# Shaping a minibinder against the exodeoxyribonuclease VII large subunit

The starting design is a 91-residue minibinder that rests two helices against its target, the exodeoxyribonuclease VII large subunit from Lactobacillales (possibly a single domain of it).

Target sequence: MEYLTVSALTKYIKRKFDADPYLEKVFLTGEISNFRLRPNHQYFSIKDDQAKISAVMFKNAFRKLNFQPEEGMKVMVVGRISIYETTGNYQIYIDQMEPDGIGALYQAYEQLKKNVRK

Starting binder: GSIEYISKEEAIEKLSFKISAFEVGADEGVTLEDVVDILEDVDYEDDNGKKYSKEDLTKIVLDYLKENGKSENNTKDLIDALKGLLKFVQQ

Folding the sequences together gives this model.
Amino acid sequence: MEYLTVSALTKYIKRKFDADPYLEKVFLTGEISNFRLRPNHQYFSIKDDQAKISAVMFKNAFRKLNFQPEEGMKVMVVGRISIYETTGNYQIYIDQMEPDGIGALYQAYEQLKKNVRK
Amino acid sequence: GSIEYISKEEAIEKLSFKISAFEVGADEGVTLEDVVDILEDVDYEDDNGKKYSKEDLTKIVLDYLKENGKSENNTKDLIDALKGLLKFVQQ
């Protein structure tokens, strides 16, 4: 019986993640946490009461948003899952994000107020 | 909270994640501003008590670019410089 190295196992898992069509386009809901606005690419987390996942939103996707993400905001996201081989951690790379529920209504109201004043 | 220096191990972890993310998104571009921004998250204190601020880490990145004939306006060069910084932190 031959044993795998850690790196061999991680590489194998990454290949399965990258090849899995279900992980290529994930529809996820949760609460934004650990968020601060960054110059271009955004790094934060999406959580619920039981779990948290690291999230990345690159500048081109982020610039298309019609609202300002904020700490604690409930959102619906679409993205892909990828694993970082070096640490064995996985993240969601978000292509689309929208406010969810009451937060969506409030955010839309606040954006309308700002546009009317312009 | 105040700005706290994190452990060497935590800095390695945070820097590794950001480098990986930059590699995944390389075709969307990485600027020097992006690099300096992520270094704010990784101010660390090594095992001997020596502290490395965002300014110290930025200088290491810029020195790498200069010493290797690389450009601060090139995404691949910036990612390579961050990998150089990661090696510095790991030693």
């Amino acid at each position: 019986m031959e044993y795998l190295t850690v790196s061999a196992l991680t590489k194998y898992i990454k290949r399965k993640f990258d090849a899995d069509p279900y992980l290529e386009k994930v529809f996820l809901t949760g609460e934004i946490s650990n968020f601060r606005l960054r110059p271009n690419h955004q790094y934060f987390s999406i959580k619920d009461d039981q779990a948290k996942i690291s999230a990345v939103m690159f500048k081109n996707a982020f610039r298309k948003l019609n609202f300002q993400p904020e700490e604690g905001m409930k959102v619906m996201v679409v993205g892909r899952i990828s694993i970082y081989e070096t640490t064995g951690n996985y993240q969601i790379y978000i292509d689309q994000m929208e406010p969810d529920g009451i937060g969506a209504l409030y955010q839309a109201y606040e954006q309308l107020k700002k546009n009317v004043r312009k | 909270g105040s700005i706290e220096y994190i452990s060497k191990e935590e800095a390695i972890e945070k820097l590794s994640f950001k480098i990986s993310a930059f590699e995944v998104g390389a075709d969307e571009g990485v600027t020097l501003e992006d690099v300096v921004d992520i270094l704010e998250d990784v101010d660390y204190e090594d095992d001997n008590g020596k502290k490395y601020s965002k300014e110290d880490l930025t200088k290491i990145v810029l020195d790498y670019l200069k010493e290797n004939g690389k450009s601060e306006n090139n995404t691949k060069d910036l990612i390579d410089a961050l990998k150089g910084l990661l090696k510095f932190v790991q030693q």

Every structure and outcome here is a computed view of the interface, with no lab measurement behind it.

The binder's first helix lies across the target's strands, with binder Phe17 against target Tyr43, Ser54, Val56 and Gln91. At its far end, binder Glu28 and the loop residue Gly29 form hydrogen bonds involving target Lys59, Asn60 and His41. The second helix follows a target loop, where binder Asp34 hydrogen-bonds to target Asn40, and binder Asp37 and Asp41 form salt bridges with target Arg36 and Arg38.

Each candidate is made from the working design, the best so far, and compared with it.

## The helix across the strands

The S20E+V24I+I38V+E40R candidate is predicted to grip the target more tightly, and becomes the working design. Binder Glu20 stays against target Tyr84, and the larger Ile24 against target Phe58 and Tyr93. Binder Val38 settles onto target Tyr43, which isoleucine only grazed, while binder Glu13 gains a hydrogen bond to target Asn89.

In exchange, binder Ala21 loses target Val56, and binder Arg40 brings positive charge near target Arg36. Better nonpolar packing may outweigh these costs, but no single mutation can take the credit.

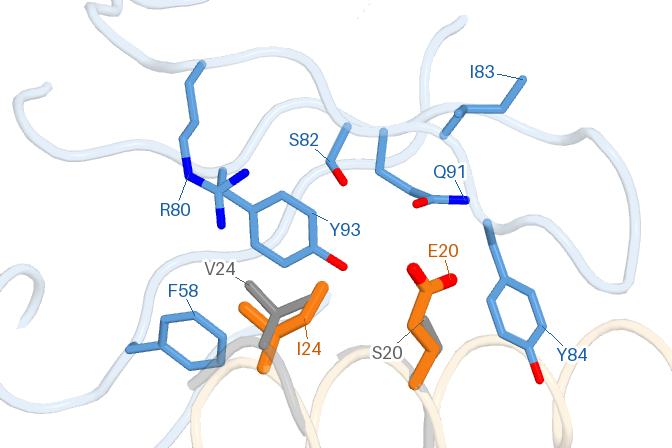
V24I and S20E, with old side chains in gray, new ones in orange, and target residues including Phe58, Tyr84 and Tyr93 in blue. Dashes in these pictures mark polar contacts in a single prediction; a bond that most other predictions lack is treated as absent in the text.

Modelled binding after E20L+A21K+E28I falls sharply, and the candidate is dropped. It has no reliable placement, so only the old contacts offer clues. Lysine may be too long and charged for binder Ala21's spot against target Tyr43, and isoleucine cannot reproduce binder Glu28's side-chain hydrogen bonds to the target backbone.

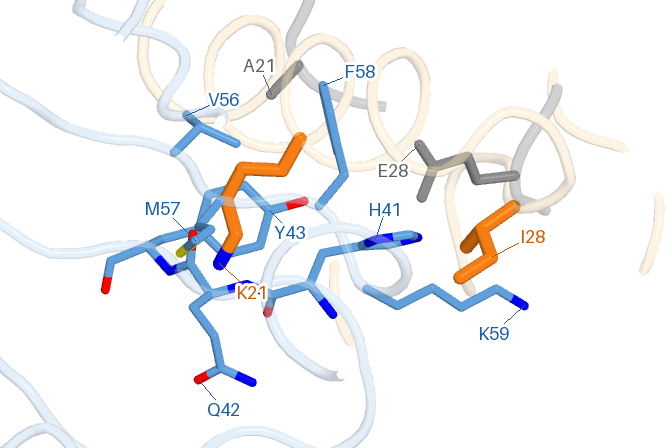
E28I and A21K laid onto the earlier design's pose, near target Tyr43, Phe58 and Lys59.

F17Y+K18I+R40Q+D41Y greatly weakens predicted affinity, and again the binder's position is uncertain. Replacing binder Asp41 removes the charge paired with target Arg36 and Arg38, while F17Y adds a hydroxyl to a ring that sat against target Tyr43, Val56 and Gln91. Either could be costly.

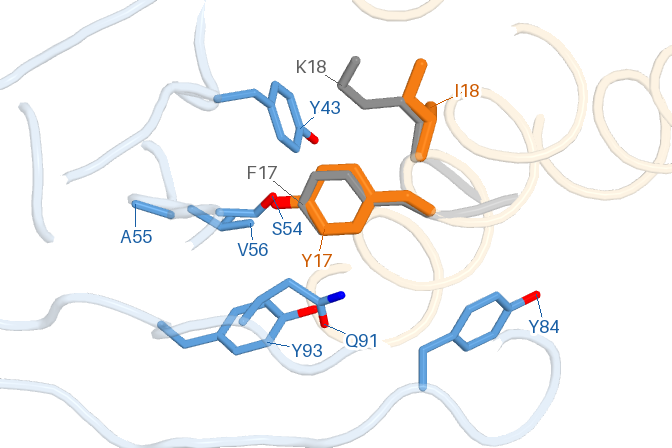
F17Y and K18I laid onto the earlier design's pose, near target Tyr43, Val56 and Gln91.

K18F helps computed binding and is carried forward. Binder Lys18 leaned on target Tyr43 but held its positive charge close to target Arg38. Phenylalanine keeps the tyrosine contact, probably relieving repulsion while offering an aromatic partner. The gain comes even though binder Glu13 loses its bond to target Asn89 and binder Phe22 loses contact with target His41.

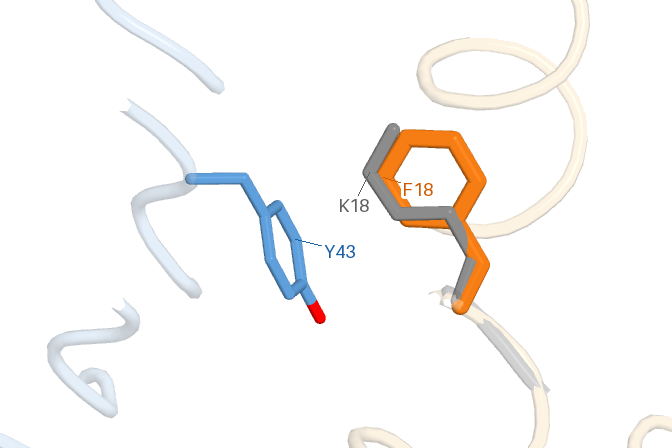
K18F beside target Tyr43.

## The arginine loop and the Tyr84 edge

The D37R+V38I+R40K candidate is expected to bind far worse, and yields no trustworthy pose. Binder Asp37 had paired with target Arg36 and Arg38 and rested against target Pro39. Reversing its charge beside two arginines is the likeliest problem, since the other mutations are conservative.

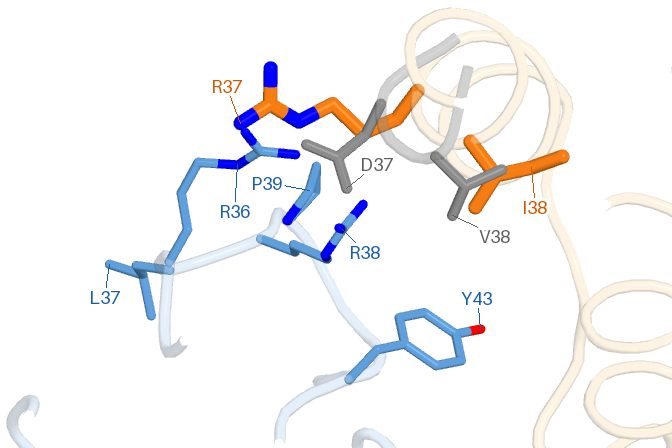
D37R and V38I near target Arg36, Arg38, Pro39 and Tyr43.

The prediction classes S16A+E20D+I24D as affinity-reducing. Binder residue 16 leaves target Tyr84, though Asp20 still touches it. Binder Asp24 stays against target Phe58 and hydrogen-bonds to target Tyr93, while binder Glu28 loses a bond to target Asn60. A carboxylate among aromatic rings may pay more for shedding water than its new bond returns.

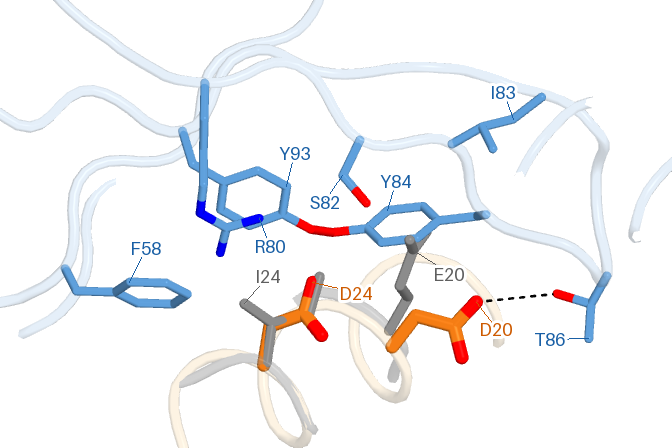
I24D and E20D near target Phe58, Tyr84 and Tyr93.

With S16D+E20G+R40E, the binder's modelled grip loosens. Binder Asp16 shifts from target Tyr84 to Thr87, and binder Gly20 hardly reaches that tyrosine. Binder Glu40 turns a like-charge encounter with target Arg36 into a salt bridge, but this does not rescue the set. Thinner packing and glycine's tendency to destabilize helices may be responsible.

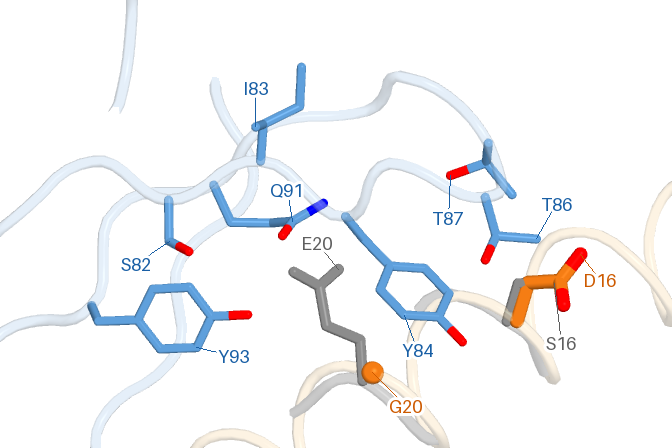
S16D and E20G near target Tyr84, Thr86 and Thr87.

After D34Q alone, predicted binding drops steeply. Glutamine still touches target Asn40 but loses aspartate's hydrogen bond to it. The effect spreads: binder Glu28 loses bonds to target Lys59 and Asn60, and binder Gly29 its bond to target His41. The short aspartate appears to hold this whole stretch in register.

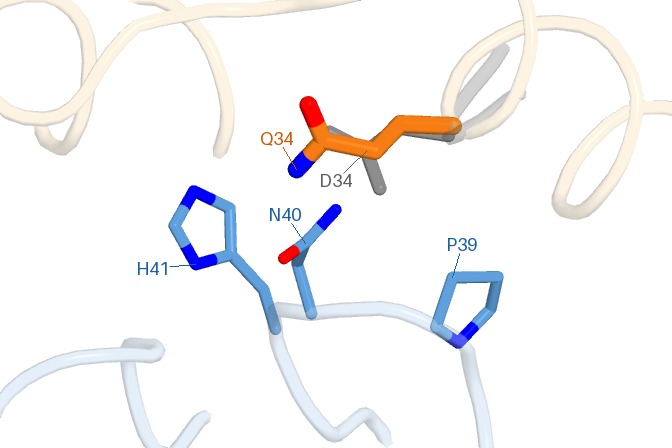
D34Q beside target Pro39, Asn40 and His41.

E20S leaves predicted affinity about where it is, so the working design keeps Glu20. Serine, the starting residue, lies against target Tyr84 just as glutamate does. This reversal suggests that S20E contributed little to the first candidate's gain.

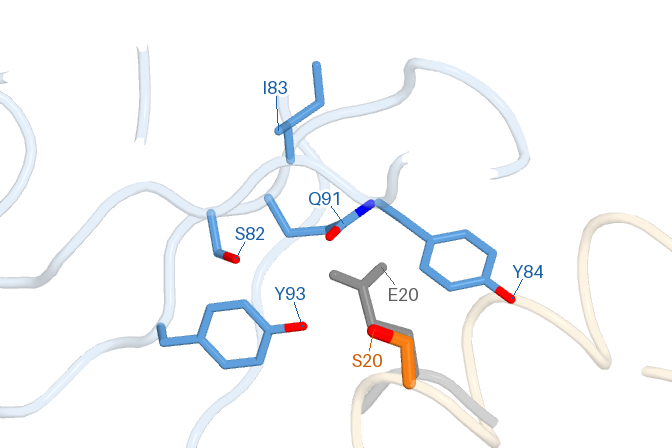
E20S near target Ile83, Tyr84 and Tyr93.

## Around the turn between the helices

G25D+E28D+R40K badly hurts computed binding. Binder Asp25 gains a hydrogen bond to target His41 and contact with Phe58, and binder Glu20 bonds to target Tyr84's backbone. However, the shorter Asp28 loses the backbone-mediated bonds with target Lys59 and Asn60, keeping a bond to the latter's side chain. Glutamate's reach may matter more than the additions.

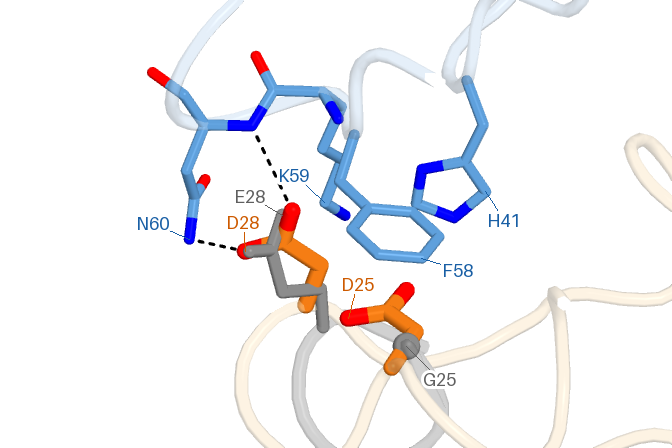
E28D and G25D near target His41, Phe58, Lys59 and Asn60.

The S16D+F18Y+G29L+E33D candidate binds far worse in the model. Binder Tyr18 adds a hydrogen bond to target Arg38, but binder residue 33 lets go of target Pro39, Ile24 leaves target Phe58, and Glu28 loses its bonds to target Lys59. Although binder Leu29 retains the backbone bond to target His41, replacing glycine may distort the turn.

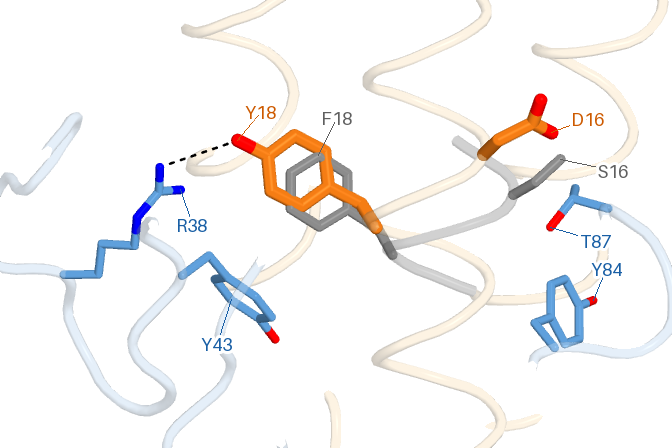
S16D and F18Y with target Arg38, Tyr43, Tyr84 and Thr87.

E20H+G29Q+D34R is predicted to be strongly affinity-reducing. Binder His20 broadens its contacts, bonding to target Ser82 and touching Ile83, Tyr84 and Tyr93. Meanwhile, binder residues 28, 29 and 34 lose their respective bonds to target Lys59, His41 and Asn40. The resemblance to D34Q points toward the missing aspartate, though G29Q may contribute.

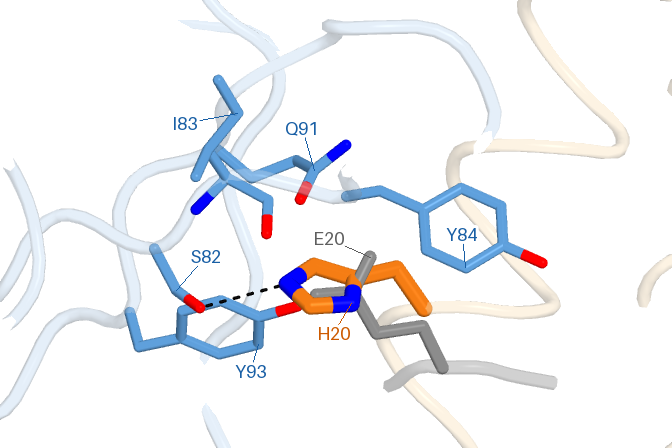
E20H among target Ser82, Ile83, Tyr84 and Tyr93.

## The aromatic face and its borders

The E20R form is expected to hold the target about as tightly, and is not adopted. Arginine keeps the contact with target Tyr84 while approaching the like-charged target Lys14. With glutamate, serine and arginine faring similarly, charge seems unimportant at binder position 20.

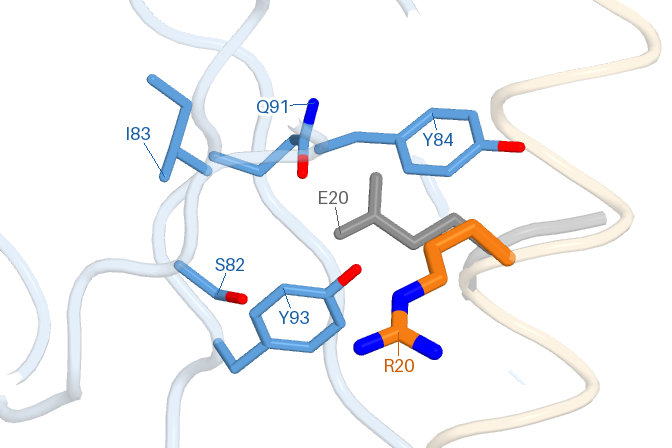
E20R near target Ile83, Tyr84 and Tyr93.

Following S16M+F17I+A21D+D34V, modelled binding moves far downward, with no dependable pose to inspect. The binder gives up Phe17's ring, puts a charge where Ala21 met target Tyr43, and loses the side chain that bonded to target Asn40. Any of these could contribute.

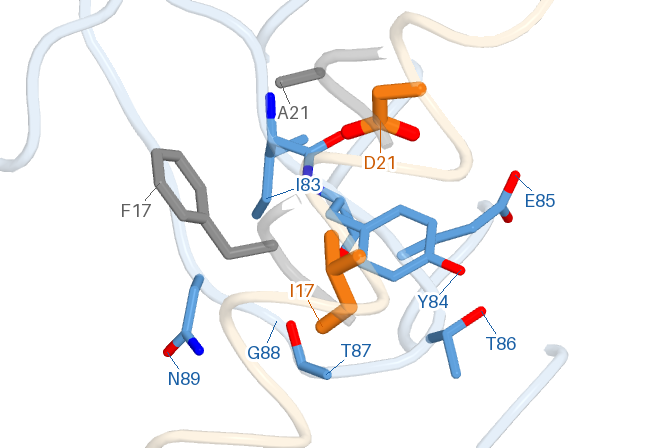
F17I and A21D laid onto the earlier design's pose, with target Tyr84, Thr87 and Asn89.

A21V+F22W+A26I improves predicted affinity, and all three mutations enter the working design. Where alanine touched target Tyr43, binder Val21 reaches target Val56 and Phe58. Binder Trp22 trades phenylalanine's packing for a hydrogen bond to target Tyr43, something its ring NH allows. Binder residue 26 makes no consistent contact before or after, so the other two are the likelier contributors, though neither is tested alone.

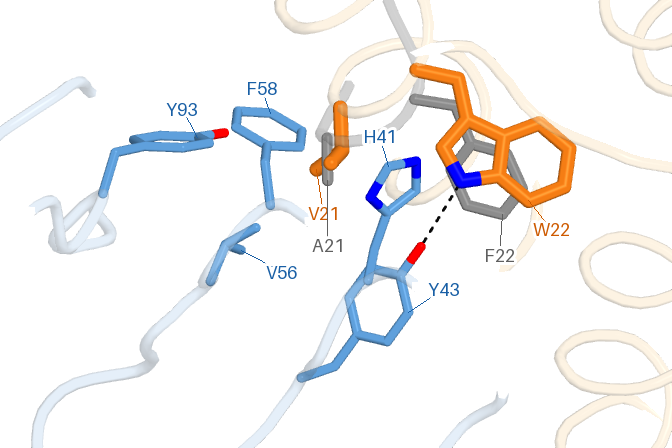
A21V and F22W near target Tyr43, Val56 and Phe58.

G29Q+E33V+V38F hurts modelled binding severely. Binder Gln29 keeps the backbone bond to target His41, and Val33 still meets target Pro39, but Phe38 loses valine's contact with target Tyr43. Binder Ile24 also leaves target Phe58, and Glu28 loses bonds to target Lys59 and Asn60. A bulky ring or a less flexible turn may shift the binder.

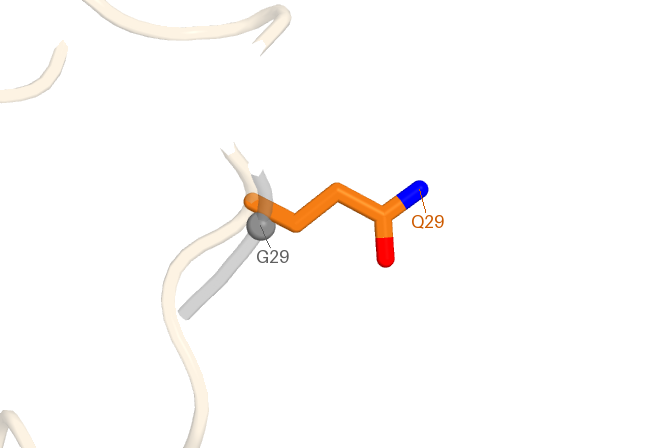
G29Q, with no target residue close enough to be drawn.

## The rim and beyond

The S53T candidate is predicted to bind much the same, and Ser53 stays. Neither side chain makes lasting target contact from this binder loop, which fits the lack of effect.

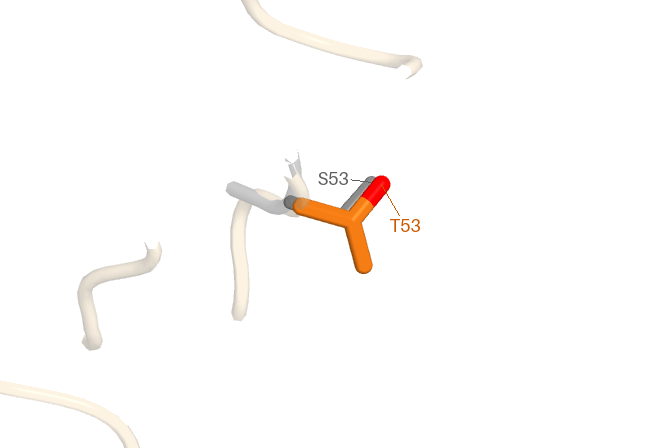
S53T, with no target residue near enough to show.

E13R+W22Q+E28Q+D41N comes out as strongly affinity-reducing in the prediction. Binder Gln22 preserves a hydrogen bond to target Tyr43, and Arg13 only skims the surface. Binder Gln28 loses backbone-mediated bonds with target Lys59 and Asn60, while Asn41 forfeits the salt bridges to target Arg36 and Arg38. Binder Asp37 loses some contact with those arginines too. Amides resemble these acids in shape, so the missing charges are a plausible cause.

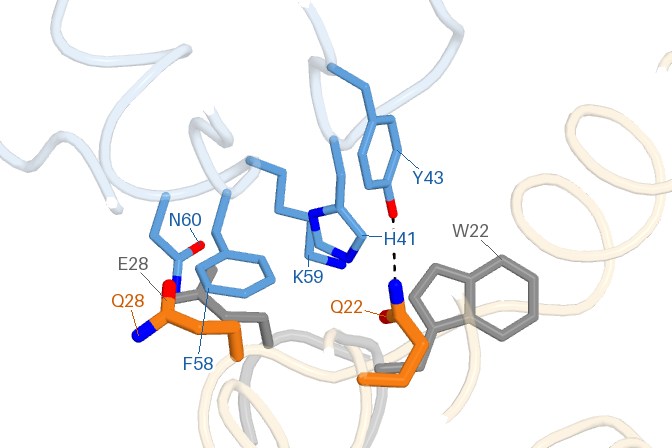
E28Q and W22Q near target Tyr43, Phe58, Lys59 and Asn60.

The S16Q form grips about as tightly in the model, and is not kept. Binder Ser16 lies against target Tyr84 with a backbone hydrogen bond, whereas glutamine merely brushes target Thr87. That tyrosine contact therefore looks dispensable, and its loss alone probably does not explain the earlier candidates that changed Ser16.

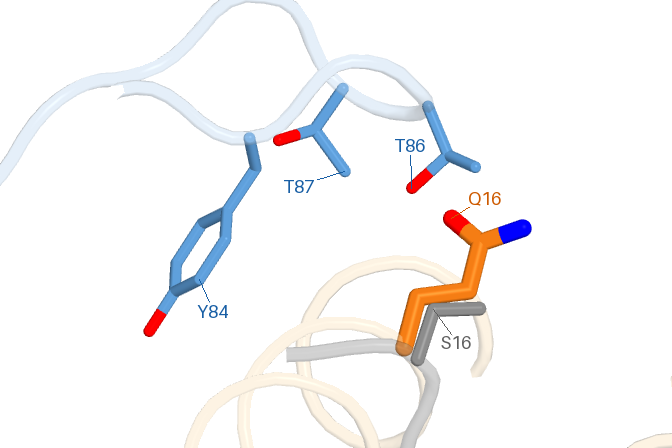
S16Q near target Tyr84, Thr86 and Thr87.

## What this target wants

The best design overall carries K18F+S20E+A21V+F22W+V24I+A26I+I38V+E40R. It is predicted to bind far better than the start, with a confidently modelled interface.

Final binder: GSIEYISKEEAIEKLSFFIEVWEIGIDEGVTLEDVVDVLRDVDYEDDNGKKYSKEDLTKIVLDYLKENGKSENNTKDLIDALKGLLKFVQQ

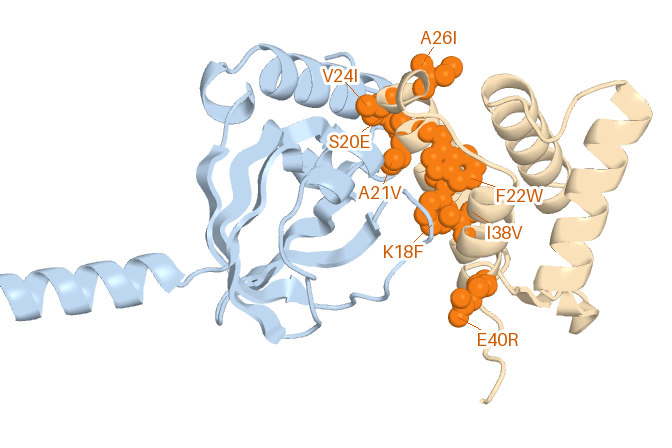
The final complex, with the target pale blue, the binder pale orange, and side chains that differ from the start as orange spheres.

The predictions favor a largely nonpolar face over target Tyr43, Val56, Phe58 and Tyr93. On the binder, that means aromatic rings at 17, 18 and 22, and branched hydrophobic side chains at 21, 24 and 38. Phe18 has the clearest support, since its benefit appears in isolation.

Around that face, they favor precisely placed binder acids: Asp37 and Asp41 for target Arg36 and Arg38, Asp34 for target Asn40, and Glu28 for target Lys59 and Asn60, with Gly29 retained in the binder's turn. Of these, only Asp34 is tested alone, so the case for the others rests on combined mutations.

Binder positions 16, 20 and 53 tolerate the single substitutions tried. The predictions argue against charges within the nonpolar face, positive residues at binder positions 18 or 37, and resizing or neutralizing the key acids, even when a new hydrogen bond appears elsewhere.